# Mutating a minibinder against a DUF469 protein

The target was a DUF469 domain-containing protein from Uliginosibacterium.

Target sequence: MTNRPVPSATWLHRLNPRQRKKLRVGEYRETGFELRLVFSEALDARAYMPVWEGLRACAREEGLMLVGLGGQLPLSETDAFVCSEGPGTVREEARQAVLDWLKTQVSVREVEAGPLKDAWYGW

Starting binder: MSERFARHLVSDLANFLYERGVISITDFIPRNRDEIVDEIMKSPRLHEIFRDLFQLRKRLARQ

All the structures and binding effects that follow, however believable, were computed rather than measured.

## Step 1: N15A

With N15A, the modelled interaction got weaker. In the binder's first helix, N15 had rested against target W52 and hydrogen-bonded to the backbone of G68. Alanine's methyl group could not make that bond, which may explain why the binder had no reliable placement. The start remained the working design.

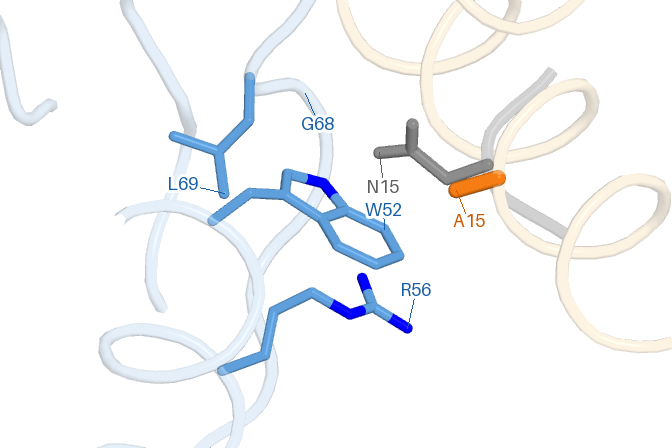
N15A near target W52, R56, G68 and L69, with the old side chain gray, the new one orange and target residues blue. Dashes in these pictures mark polar contacts in a single prediction; a bond that most other predictions lack is treated as absent in the text.

## Step 2: S24E

S24E ranked higher and became the working design. Neither residue at this second-helix position held a steady target contact. Elsewhere, binder N15 gained a hydrogen bond to target W52, and binder Q55 left target R24, so any benefit was presumably indirect.

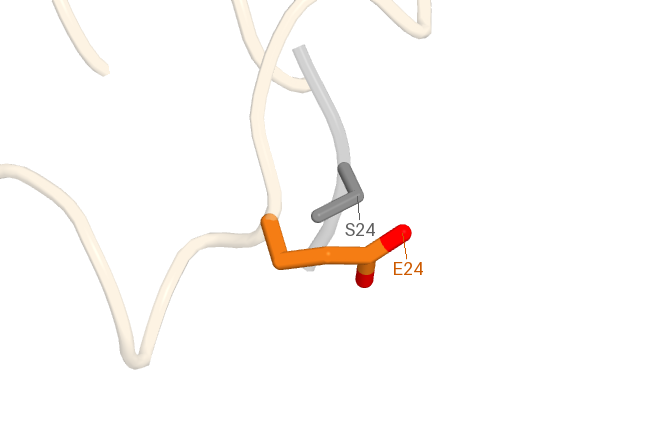
S24E, with no target residue near enough to draw.

## Step 3: R33Q

R33Q reduced predicted binding and was dropped. From the second helix, both side chains only grazed target G70 and G71. Binder R51 gained a hydrogen bond to the target's W120 backbone but also approached the like-charged target R4. These contacts gave no clear explanation.

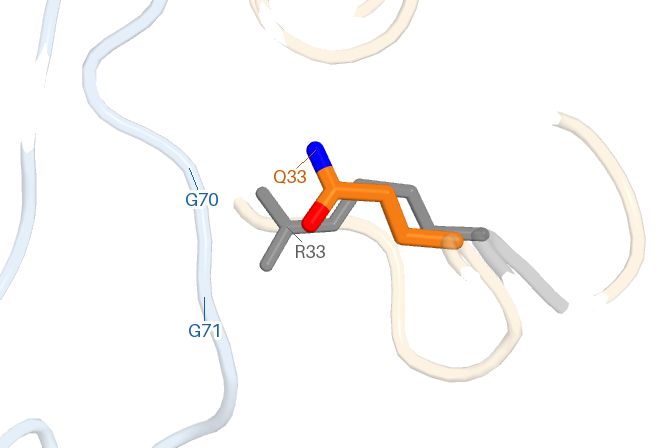
R33Q beside target G70 and G71.

## Step 4: Y18K

Y18K brought a predicted loss, so the tyrosine stayed. Its ring had reached from the first helix to target M49 and W52, whereas lysine found no lasting partner. That hydrophobic patch probably suited a broad aromatic face better than a flexible, charged chain.

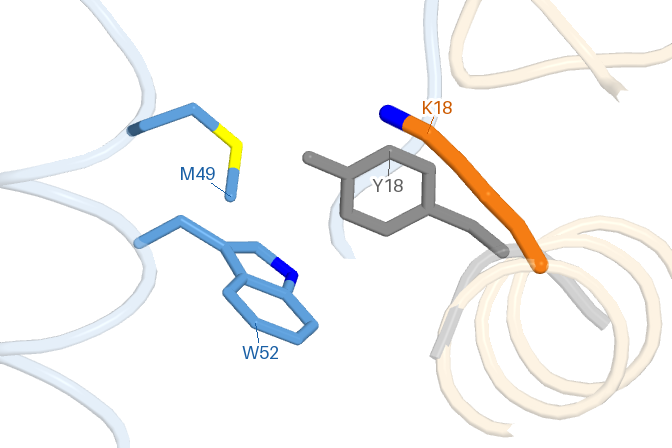
Y18K beside target M49 and W52.

## Step 5: Q55V

Q55V left predicted binding essentially unchanged and was not adopted. In the third helix, valine lay against target W120 as glutamine had, suggesting that this contact did not need an amide. Binder R62 gained a salt bridge to target E30, perhaps offset by approaching the positive target R24.

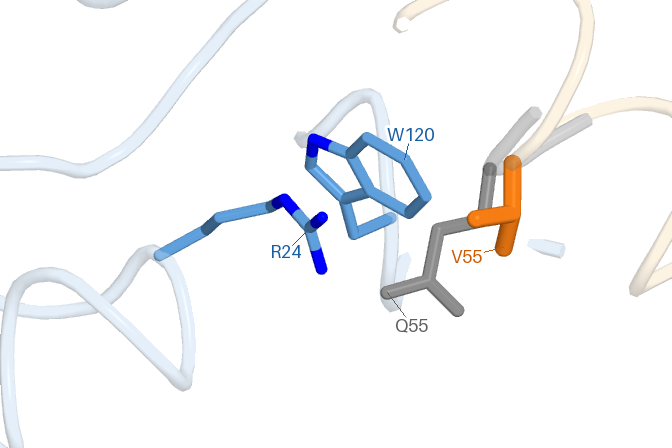
Q55V near target R24 and W120.

## Step 6: T26H/F54I

The pair T26H/F54I ranked far lower and was discarded. Binder F54, in the third helix, had touched target V67, C83 and W120; isoleucine reached only V67. Binder position 26 went from no stable contact to brushing target L73. Losing the ring's hydrophobic coverage seemed the likelier cause, although neither mutation was tested alone.

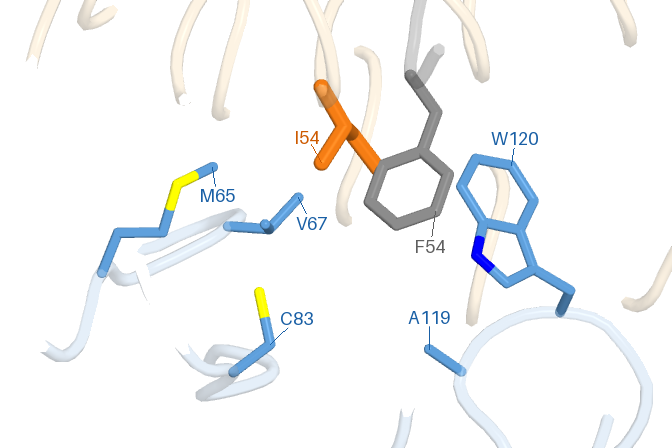
F54I among target M65, V67, C83, A119 and W120.

## Step 7: S11Y

S11Y was predicted to be severely damaging and was not kept. The small first-helix serine had sat against target G68, and the mutant could not be placed with confidence. So close to the target's glycine-rich loop, there was probably too little room for tyrosine.

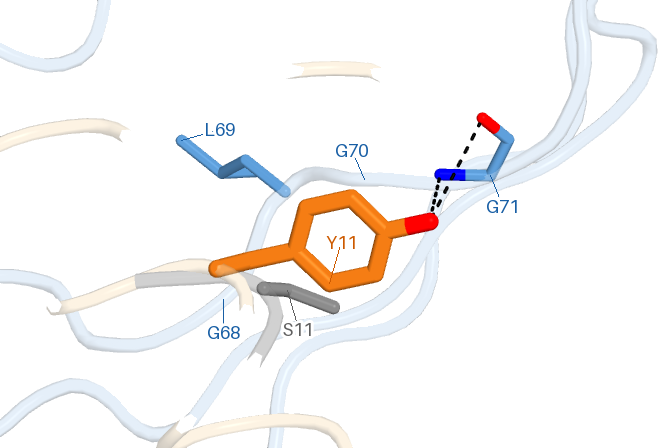
S11Y beside target G68, L69, G70 and G71.

## Step 8: N15Q

N15Q made the modelled interaction much weaker, and asparagine stayed. Binder N15 had hydrogen-bonded to target W52 and the G68 backbone; with glutamine, no dependable bound arrangement emerged. Since both removing the amide and extending it by a carbon ranked lower, its exact reach appeared to matter.

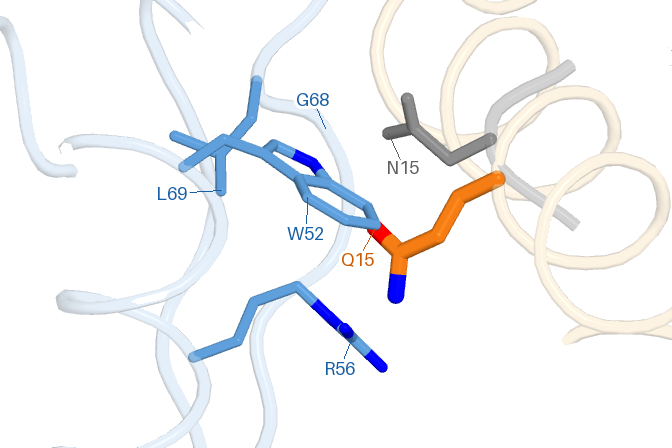
N15Q near target W52, R56, G68 and L69.

## Step 9: K58A

A large predicted loss followed K58A, which was set aside. This third-helix lysine had laid its carbon chain against target M65 and W120, formed a salt bridge with E30, and hydrogen-bonded to the S84 and G86 backbones. Alanine could replace little of that, plausibly explaining why the binder's position became uncertain.

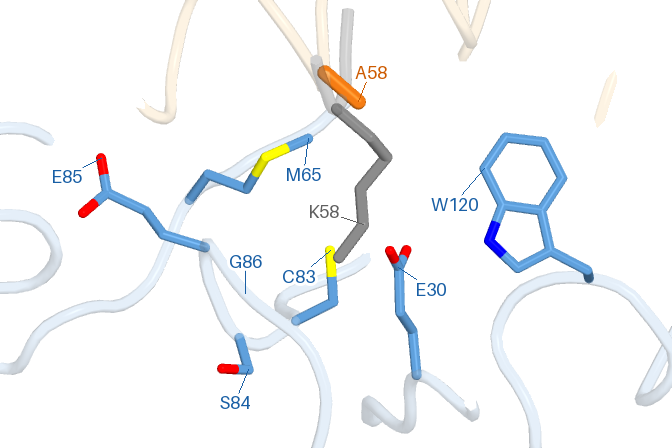
K58A with target residues including E30, M65, S84, G86 and W120.

## Step 10: I25L/K58M

I25L/K58M sharply reduced predicted binding and was rejected. Methionine touched target M65, C83 and W120 but lacked lysine's salt bridge and hydrogen bonds. Leucine met target A45 and M49, where isoleucine had only skimmed L73, while binder H8, F54 and A61 each lost some packing. Hydrophobic contact seemed insufficient at position 58, though I25L may have shared the blame.

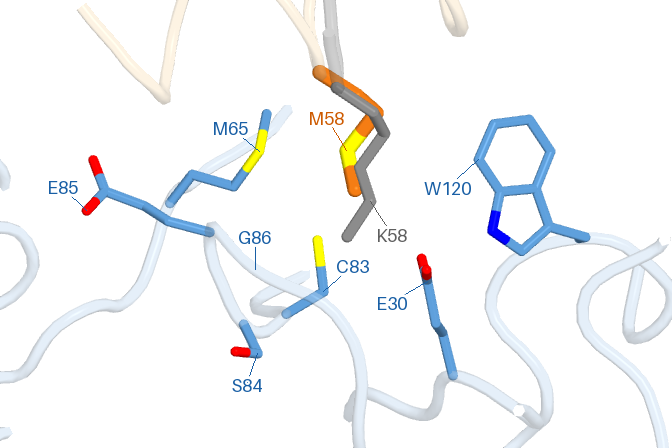
K58M with target residues including E30, M65, C83 and W120.

## Step 11: P30N

P30N produced a large predicted gain and joined S24E in the working design. Proline had hardly reached target G71, whereas asparagine settled against it. Binder D12 gained a hydrogen bond to the target's G68 backbone, although binder N15 lost its bond to target W52. Proline restricts the backbone, so replacing it may have let the second helix fit better.

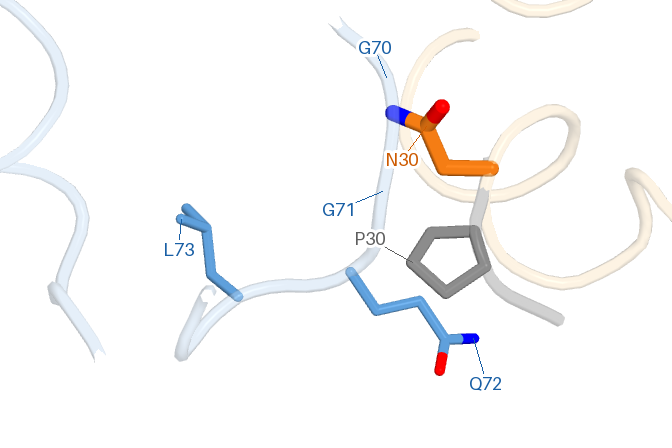
P30N beside target G70, G71, Q72 and L73.

## Step 12: H8N

H8N ranked far below the working design and went no further. From the first helix, histidine had hydrogen-bonded to target E34 and nestled among V67, D79, A80 and F81. The mutant yielded no trustworthy complex. Asparagine could still offer hydrogen bonds, so the ring's packing was probably what it lacked.

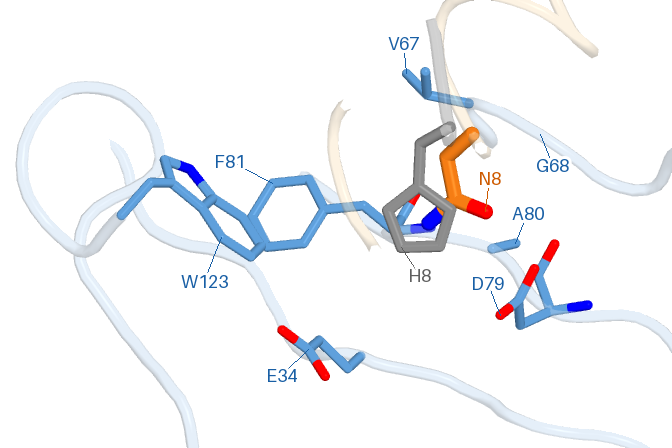
H8N with target residues including E34, V67, D79, A80 and F81.

## Step 13: N30A

N30A was predicted to be tolerated, ranking about level, and the working design kept N30. Alanine maintained contact with target G71 and added Q72, while binder S2 met target W123. This suggested that the earlier predicted gain owed more to removing proline than to adding an amide.

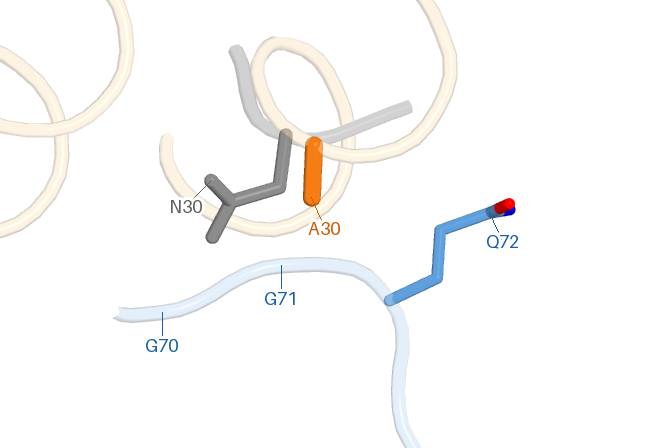
N30A beside target G70, G71 and Q72.

## Step 14: D12Y/R31K

With D12Y/R31K, the modelled interaction became far weaker, and neither mutation was retained. Binder D12 had touched target V67 and bonded to the G68 backbone, while binder R31 had leaned on target Q72. The mutant had no convincing placement. Tyrosine may have crowded the target loop, but its effect could not be separated from lysine's.

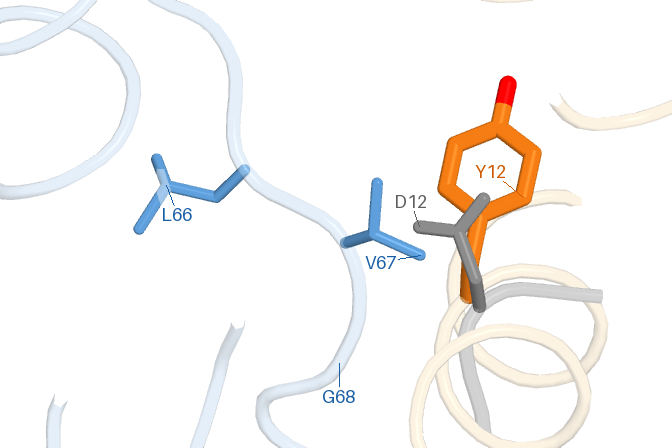
D12Y near target L66, V67 and G68.

## Step 15: F5M/R31E

F5M/R31E ranked lower, leaving the working design as it was. Methionine preserved phenylalanine's contacts with target F81 and W123, but glutamate only brushed Q72, where arginine had packed. Binder N30 also lost target G71, while binder S2 gained target W123. A loosened second helix was one possible reason, though neither mutation was isolated.

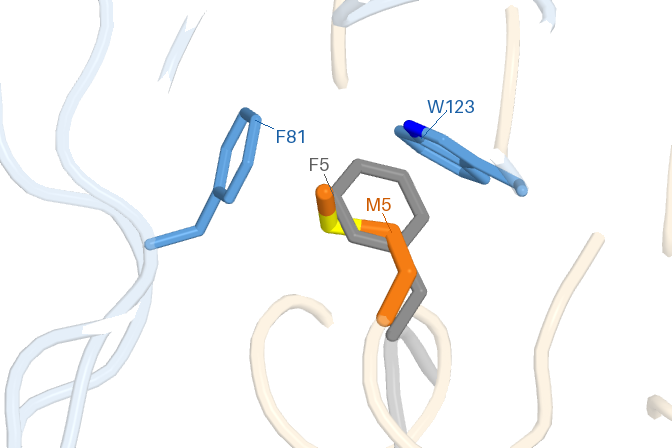
F5M beside target F81 and W123.

## Step 16: H8F/S11V

H8F/S11V improved predicted binding and was carried forward. Phenylalanine gave up histidine's hydrogen bond to target E34 and its contact with V67, but still lay against E34, D79, A80 and F81 and now reached W123. Valine kept serine's contact with target G68 and added G70.

Elsewhere, binder S2 and R4 met target W123, binder R4 formed a salt bridge with target D79, and binder K58 lost target W120. A larger ring at position 8 and modest growth at 11 plausibly improved the fit, but neither could be credited alone.

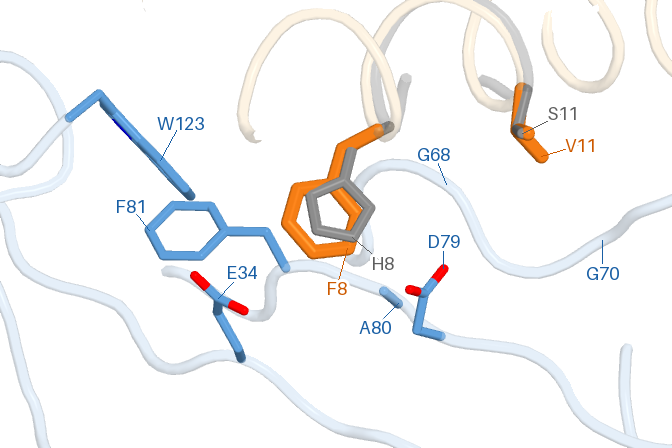
H8F/S11V among target E34, G68, G70, D79, A80, F81 and W123.

## The final design and the target's preferences

The best design overall was H8F/S11V/S24E/P30N, which ranked far higher than the start and had a confidently predicted interface.

Final binder: MSERFARFLVVDLANFLYERGVIEITDFINRNRDEIVDEIMKSPRLHEIFRDLFQLRKRLARQ

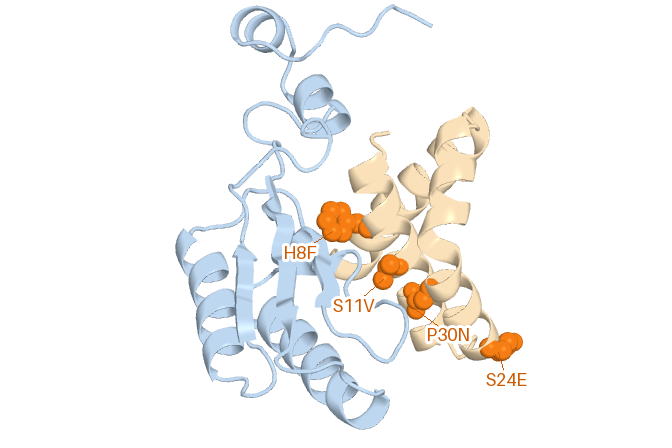
The whole final complex, with the target pale blue, the binder pale orange and side chains that differ from the start as orange spheres.

The binder's first and third helices carried most of the modelled interface. There the predictions favored rings: at position 8 against target F81, at 18 against M49 and W52, and probably at 54 against V67, C83 and W120. They also favored precisely placed polar groups, with binder N15 bonding to the target's G68 backbone and binder K58 pairing with target E30 and the S84 backbone.

Along the target's glycine-rich loop, the predictions favored a compact serine or valine at binder position 11, asparagine or alanine at 30, and arginine over glutamine at 33. Glutamate was preferred at 24 despite lacking a steady contact, while 55 accepted glutamine or valine. Support for keeping binder F5, D12 and R31 came only from paired mutations. The changes to avoid, on these predictions, were a bulky residue at 11, proline at 30, loss of the interface rings, and replacement of N15 or K58.